# Side-chain replacements in a minibinder against a dihydrofolate reductase family protein

The target is a dihydrofolate reductase family protein from Propionibacteriales.

Target sequence: MSRVIGDITISLDGFVDGTGDGVEALHAWALASDDPVDAAELATVATAGAVVMGRGTFDVVDGPHGWQDGLGYGAREDARPPFFVVTREAPASVRLAATHDVSFVTGGPAAAVAAARRAADGADVYVMGGGATVGSFLAARLLDVLQLHVAPQVLGSGTRLFTGSAHRLVQRDVRVSRAAAHLTYEVLTPAP

Starting binder: SERFSKKDADSLLDFLEMIAKRFKRNPASAGIAQYFFAMYMAKAKEKGVSEADLDKLSAVLADFIAKNGDVKDLIEKMRGLLEKILANL

This is the structural model for those sequences.
Amino acid sequence: MSRVIGDITISLDGFVDGTGDGVEALHAWALASDDPVDAAELATVATAGAVVMGRGTFDVVDGPHGWQDGLGYGAREDARPPFFVVTREAPASVRLAATHDVSFVTGGPAAAVAAARRAADGADVYVMGGGATVGSFLAARLLDVLQLHVAPQVLGSGTRLFTGSAHRLVQRDVRVSRAAAHLTYEVLTPAP
Amino acid sequence: SERFSKKDADSLLDFLEMIAKRFKRNPASAGIAQYFFAMYMAKAKEKGVSEADLDKLSAVLADFIAKNGDVKDLIEKMRGLLEKILANL
């Protein structure tokens, strides 16, 4: 049965972005690291059977300077997972349609998860972001797994991943590099 | 509103230098790199850089990726374009 995995990079103090240009520094583990621990974490996204993203992230990667040549989250040499964009209204045009399988879900986050699970056909569903999308999916109890890449930064301000809902977690894995602590948590359903 | 500045250009060059060394050796990070490059282009557009100039910058990065190019050559080409952009704003 497909798991729904929220996969997100976060500061030590819980922010998924900060003011201005600081957010790409959180992603040094993915962008600039030679550590095999970090490389192994990147490789796991290639196992995605389907990917969910928010509209803000979609607009960036669909823009003229975004993803090119079939590159993107979960891309493999000759394959890409299907993408499901949570949005209130589908966009008028989609540049990525030439190279990517992109669907727009206007029925809300739960509808997006259901569609992605069907497309994933037993493989896992990854919720890649943005951070507000991953946070809202956690709060809506749509995530089975929370996969965090905790950068060694305290941002002090920005968009919080955790927005007030309480969750019990089971720690399944911890791997560390100089650039990040990679934490895998199973998200438990609430007690009755 | 502020217009695109030398500080903005220098920030972009610093970002490109950071990712270019790794980009050749870890193509799995390319999607994340392209996301942040797109964010830099969007900010530059808001600050008055023309789409034609943004297309030139994107073309240099795309050629670097496609040809597995040299990092110093990438940075030199980007710096040249950014200097022309700054002079014409």
């Amino acid at each position: 049965m497909s798991r729904v995995i929220g996969d997100i990079t976060i500061s030590l103090d819980g922010f998924v972005d900060g003011t201005g240009d600081g957010v790409e520094a959180l992603h040094a583990w993915a962008l600039a690291s030679d550590d095999p621990v970090d490389a192994a974490e990147l490789a796991t996204v290639a196992t995605a059977g389907a990917v969910v993203m928010g509209r803000g992230t979609f607009d960036v990667v669909d823009g003229p300077h975004g993803w090119q040549d079939g590159l993107g989250y979960g891309a493999r040499e000759d394959a890409r997972p299907p993408f499901f964009v949570v949005t209130r209204e589908a966009p008028a045009s989609v540049r990525l349609a030439a190279t990517h399988d992109v669907s727009f879900v206007t029925g809300g986050p739960a509808a997006a998860v259901a569609a992605a699970r069907r497309a994933a056909d037993g493989a896992d569903v990854y919720v890649m972001g943005g951070g507000a999308t991953v946070g809202s999916f956690l709060a809506a109890r749509l995530l089975d797994v929370l996969q965090l890449h905790v950068a060694p930064q305290v941002l002090g301000s920005g968009t919080r991943l955790f927005t007030g809902s309480a969750h019990r977690l089971v720690q399944r894995d911890v791997r560390v590099s100089r650039a990040a602590a990679h934490l895998t948590y199973e998200v438990l359903t609430p007690a009755p | 509103s502020e217009r695109f500045s030398k500080k903005d250009a220098d920030s972009l060059l610093d970002f490109l230098e950071m990712i270019a060394k790794r980009f050749k050796r870890n193509p799995a990070s390319a999607g994340i790199a392209q996301y942040f490059f797109a964010m830099y282009m969007a900010k530059a557009k808001e600050k008055g850089v023309s789409e034609a100039d943004l297309d030139k910058l994107s073309a240099v990065l795309a050629d670097f990726i496609a040809k597995n190019g040299d990092v110093k050559d990438l940075i030199e080409k980007m710096r040249g374009l950014l200097e022309k952009i700054l002079a014409n704003l």

All structures and outcomes here are model predictions, not experimental results.

## Helices 3 and 4

The first candidate, Ser58Thr, has a predicted interface that is likely better than the starting binder's. Ser58, on binder helix 3, hydrogen-bonds to target His65 and rests against it. Threonine keeps both interactions and also reaches target Gln68, although binder Met18 loses touch with target Ala32. The extra methyl group plausibly adds packing without sacrificing the hydroxyl. This becomes the parent sequence, meaning the best design so far, on which new candidates are built.

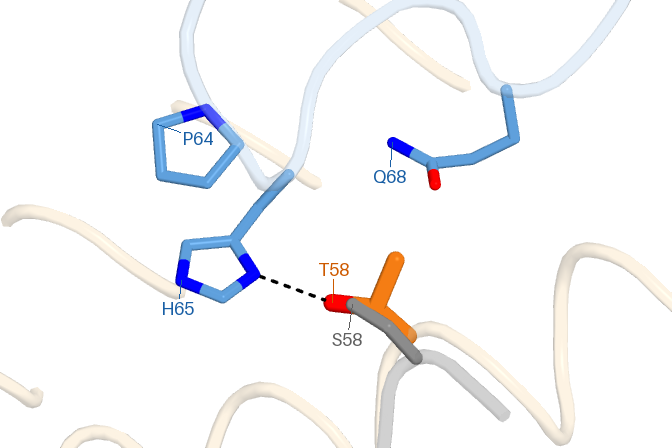
Ser58Thr, with the old side chain in gray, the new one in orange, and target Pro64, His65 and Gln68 in blue. Each close-up shows one of several predicted models, with close polar atoms joined by dashes; the text goes by what most predictions agree on, which may be fewer bonds.

Leu74Phe, on helix 4, is predicted to be binding-neutral. Neither side chain makes a lasting contact with the target, so the ring presumably has little to offer. Binder Thr58 stops packing against target His65, at no evident cost. The parent sequence keeps Leu74.

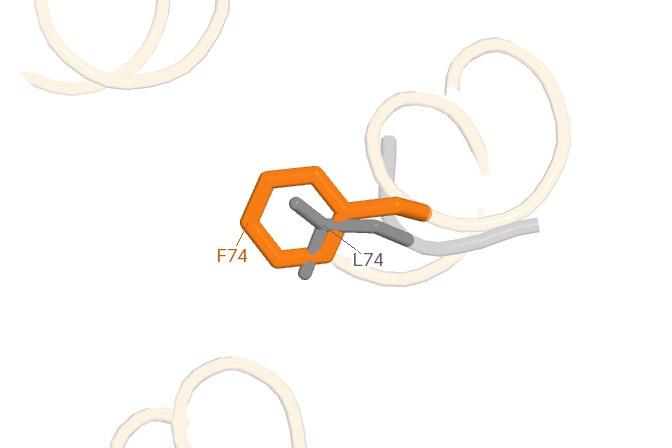
Leu74Phe, with no target residue near enough to be drawn.

## Helix 1 and target residues 30 to 34

Within the binder, Arg22Gln increases the predicted affinity for the target. Arg22 lies along target Ala32, Ser33 and Asp34, forming a salt bridge with the aspartate. Glutamine gives up that bridge, but hydrogen-bonds to the backbone of target Ala30 and Ser33 and fits against the whole stretch between them. Nearby, binder Met18 gains contact with target Leu31 and Ala32, and binder Arg25 with target Asp34. Binder Ile19 eases off target Leu31, and binder Ser29 loses its bond to target Ala30. A shorter, neutral amide seems to suit this exposed backbone better than a long, charged side chain. Gln22 is carried forward.

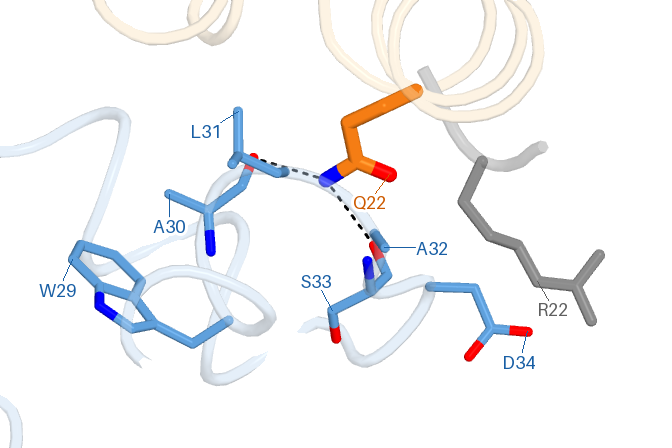
Arg22Gln beside the target stretch from Trp29 to Asp34.

## Helices 2 and 3 along the target's His65 loop

Ala33Phe/Gln34Phe is a predicted regression from the parent sequence. On helix 2, position 33 only grazes target Leu31 with either side chain. Binder Gln34 rests on target Trp67 and hydrogen-bonds to the backbone of Gln68 and Leu71, whereas Phe34 offers only packing, against target Gly66, Gln68 and Leu71. Binder Ile32 also leaves target Leu31. Losing the amide's bonds is a reasonable explanation, but the two replacements cannot be judged separately. Both are dropped.

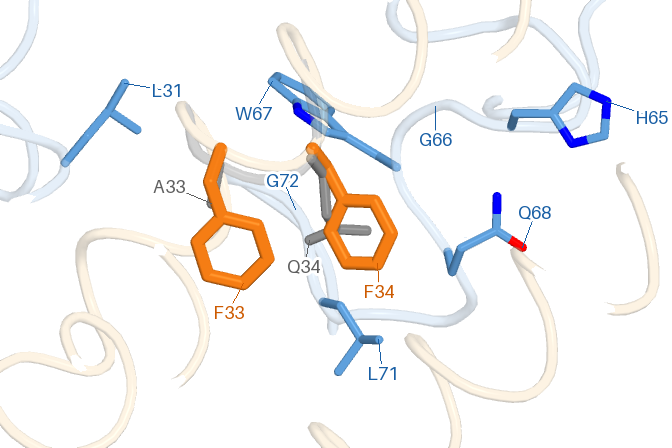
Ala33Phe/Gln34Phe with target Leu31 and loop residues including Gly66, Trp67, Gln68 and Leu71.

With Leu54Tyr, on helix 3, the modelled interface is likely worse than the parent's. Both side chains lean on target His65, and binder Ala38 now joins them there. However, binder Thr58 loses its packing against that histidine, and binder Gln34 its bond to target Leu71. The larger ring may disturb how the loop sits, so Leu54 stays.

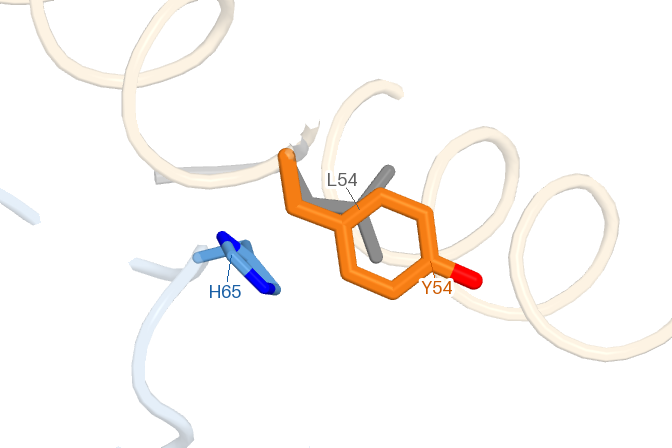
Leu54Tyr next to target His65.

Glu51Ile, also on helix 3, is expected to be neutral for binding. Glutamate hydrogen-bonds to target His65, while isoleucine cannot and finds no stable contact. The bond from binder Gln34 to target Leu71 disappears too, suggesting that neither bond is essential. The replacement is not kept.

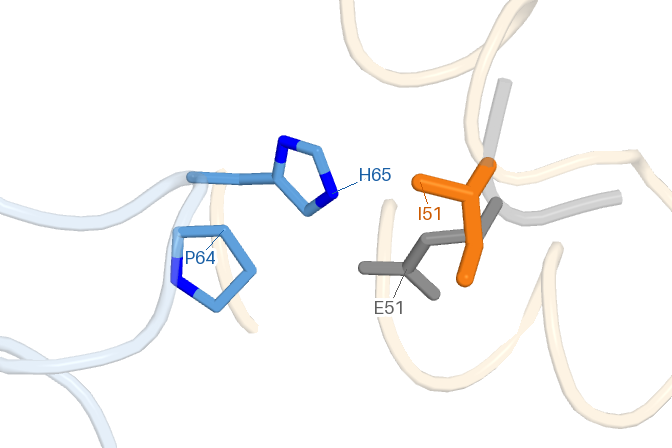
Glu51Ile near target Pro64 and His65.

On helix 2, Phe37Asn does not appreciably alter the computed affinity. Phenylalanine only brushes target His65, whereas asparagine hydrogen-bonds to its backbone. Meanwhile, binder Tyr35 loses contact with target Val61. The effects may cancel, or the new bond may merely repay the cost of taking an amide out of water. Phe37 remains.

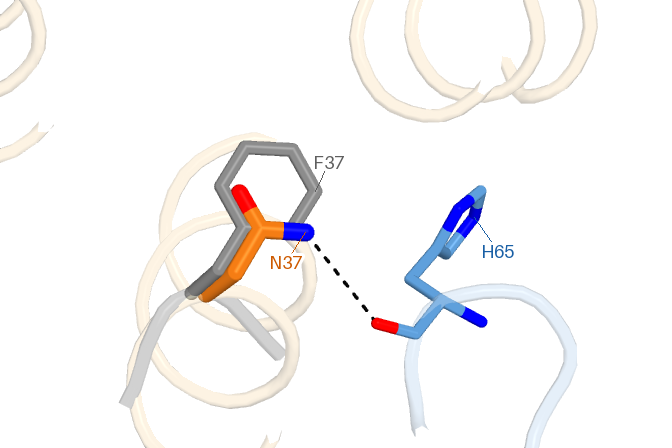
Phe37Asn alongside target His65.

Glu51Tyr represents no real change from the parent sequence in predicted binding. The ring packs against target His65 in place of glutamate's hydrogen bond. Binder Asp55 gains a bond to that histidine as binder Thr58 loses one, which looks like an even exchange of partners. The parent stands.

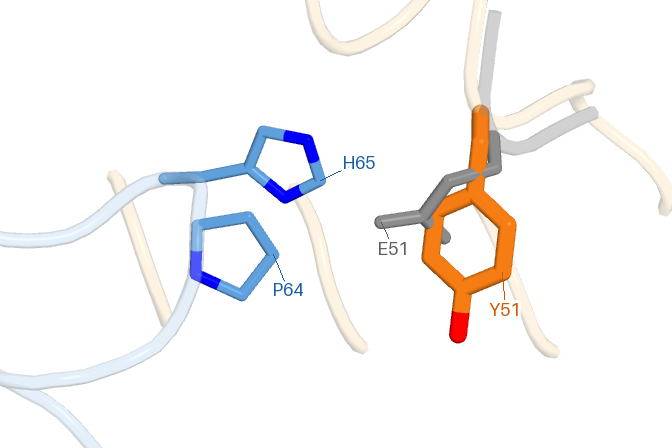
Glu51Tyr with target Pro64 and His65.

For Ile65Phe, on binder helix 3, the predicted interface is likely on a par with the parent's. Either hydrophobic side chain rests against target Leu71, and the larger one picks up no further partner. Ile65 is retained.

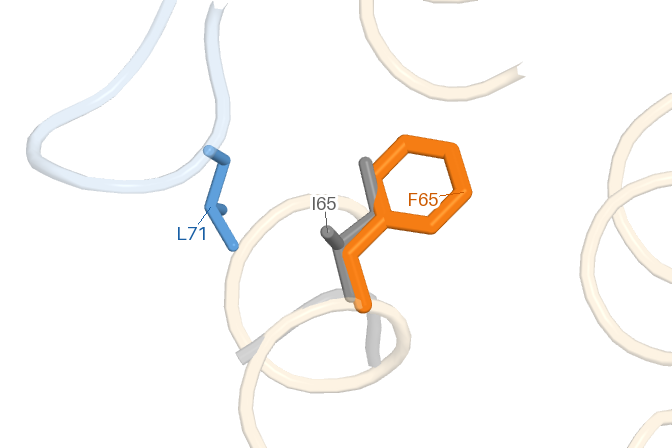
Binder replacement Ile65Phe beside target Leu71.

## Around target Glu24 and Leu31

Met18Glu/Lys43Arg is a predicted loss for binding. On helix 1, Met18 covers target Leu31 and Ala32, while glutamate touches only Ala32. On helix 2, Lys43 has a marginal contact with target Asp21, while arginine forms a salt bridge with target Glu24. Binder Gln22 also loses its bond to target Ala30 and its packing against Ala30 and Ser33. A carboxylate beside a nonpolar patch is the natural suspect, but neither replacement is tested alone. Both are discarded.

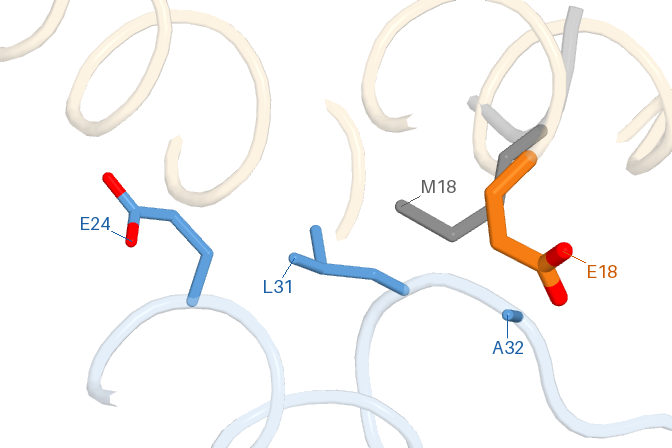
Met18Glu with target Glu24, Leu31 and Ala32.

Ile19Asn, on helix 1, sharply decreases the binder's predicted affinity. Asparagine actually sits against target Leu31, which isoleucine hardly reaches. The losses appear among its neighbours: binder Met18 comes away from target Leu31 and Ala32, and binder Gln22 loses its bond to target Ala30. Ile19 may supply hydrophobic bulk that holds helix 1 in position, which a small polar residue would do poorly. The parent keeps it.

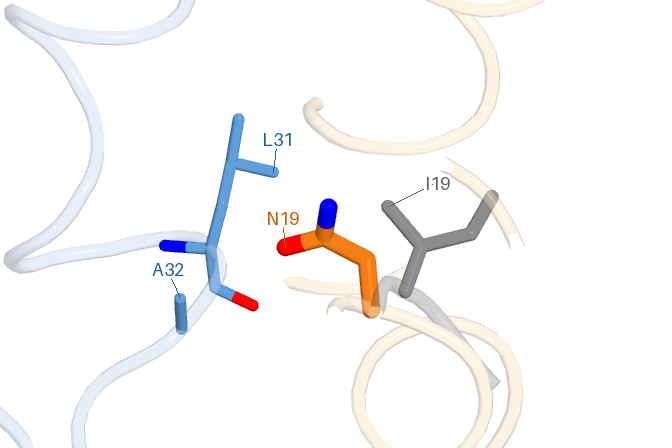
Ile19Asn near target Leu31 and Ala32.

Ile19Tyr comes out about level with the parent sequence in predicted binding. Tyrosine trades a glancing contact with target Leu31 for one with target Leu71, and binder Ile32 also leaves Leu31. Binder Gln34 moves its hydrogen bonds from the backbone of target Gln68 and Leu71 to that of His65 and Gly66, and packs against Gly66. Taken with the asparagine result, this suggests that position 19 needs substantial nonpolar surface more than one exact shape. Ile19 stays.

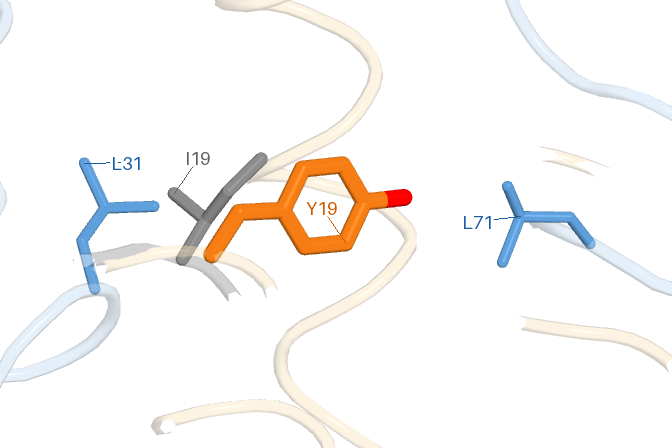
Ile19Tyr with target Leu31 and Leu71.

## Target His65 and His27

The computed interface for Glu51Ser is likely equal to the parent's. The short serine loses glutamate's hydrogen bond and scarcely reaches target His65. Since isoleucine, tyrosine and serine all fare like glutamate, position 51 appears to contribute little. The parent is unchanged.

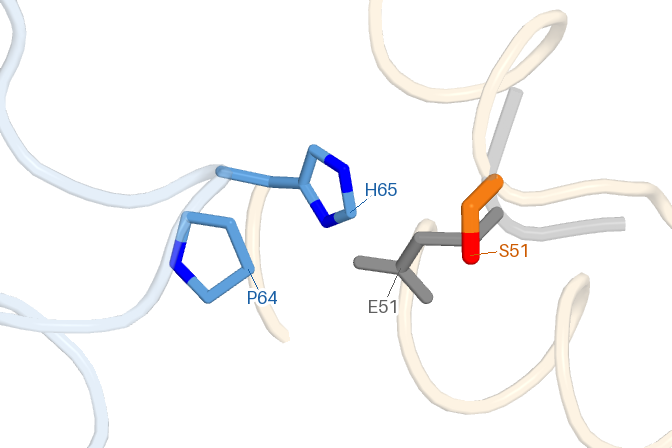
Glu51Ser beside target Pro64 and His65.

Phe36Tyr, on helix 2, is modelled as binding-neutral. Phe36 nestles among target Val23, Glu24, His27 and Leu31. Tyrosine adds a hydrogen bond to His27 but gives up Val23. Binder Tyr35 also loses target Val61, and binder Gln34 its bond to target Leu71. The new bond may simply offset those losses, and Phe36 is kept.

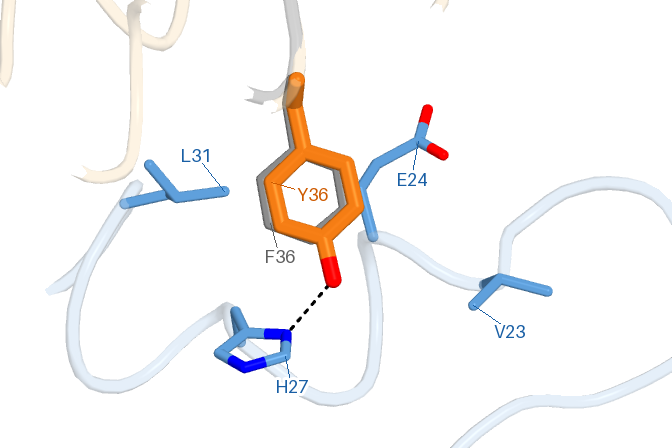
Phe36Tyr among target Val23, Glu24, His27 and Leu31.

## The start of helix 2 and its surroundings

Together, the replacements in Gly31Pro/Asp55Leu increase the binder's predicted affinity. Pro31 preserves glycine's backbone hydrogen bond to target Trp67 and adds packing against target Trp67, Leu71 and Gly72. On helix 3, Leu55 settles against target His65, which aspartate only skimmed. Binder Ala30 gains target Leu71, binder Ile32 loses target Leu31, and Gln34 switches backbone partners as it does with Ile19Tyr.

Proline is often tolerated in a helix's first turn and may stiffen it, while leucine offers the histidine ring a nonpolar surface. Either or both could explain the gain, and both enter the parent sequence.

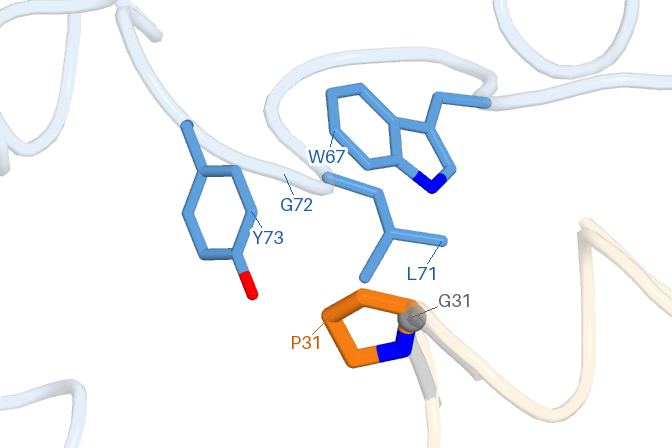
Gly31Pro with target Trp67, Leu71, Gly72 and Tyr73.

Asn26Ser, in the binder loop before helix 2, brings no clear predicted change from the parent sequence. Asparagine lightly touches target Ala39 and Leu42, and serine only Leu42. The position seems too peripheral for this swap to matter, so Asn26 remains.

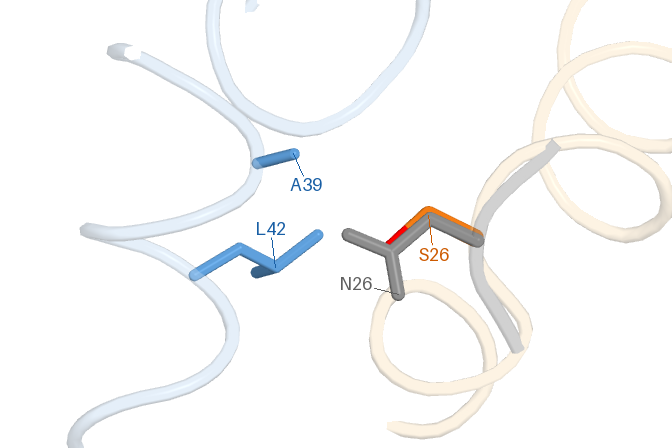
Asn26Ser near target Ala39 and Leu42.

## The whole interface

The best design overall is Arg22Gln/Gly31Pro/Asp55Leu/Ser58Thr. It is predicted to bind far better than the starting binder, and its interface is modelled with confidence.

Final binder: SERFSKKDADSLLDFLEMIAKQFKRNPASAPIAQYFFAMYMAKAKEKGVSEADLLKLTAVLADFIAKNGDVKDLIEKMRGLLEKILANL

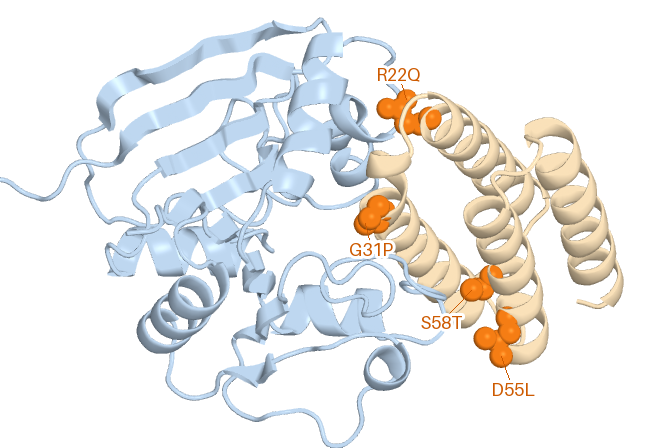
The final complex, with the target in pale blue, the binder in pale orange and the side chains that differ from the start as orange spheres.

Along target residues 30 to 34, the predictions favor a neutral amide at binder position 22 that bonds to the backbone, supported by nonpolar Met18 and a bulky, largely hydrophobic residue at 19. At the target's His65 loop, they favor threonine at binder position 58, proline at 31 together with leucine at 55, and probably a backbone-binding amide at 34.

Helix 2 supplies much of the remaining modelled interface. Binder Tyr35 and Met39 cover target Val60, an aromatic ring at 36 meets target His27, and binder Tyr40 and Lys43 pair with target Glu24 and Asp21. Of these, only position 36 is varied alone.

The predictions argue against asparagine at binder position 19, tyrosine at 54, and the pairs Ala33Phe/Gln34Phe and Met18Glu/Lys43Arg. They are indifferent to the replacements tried at 26, 36, 37, 51, 65 and 74. An extra hydrogen bond or salt bridge does not guarantee a gain: the favored candidates add close packing while still hydrogen-bonding to the target's loops.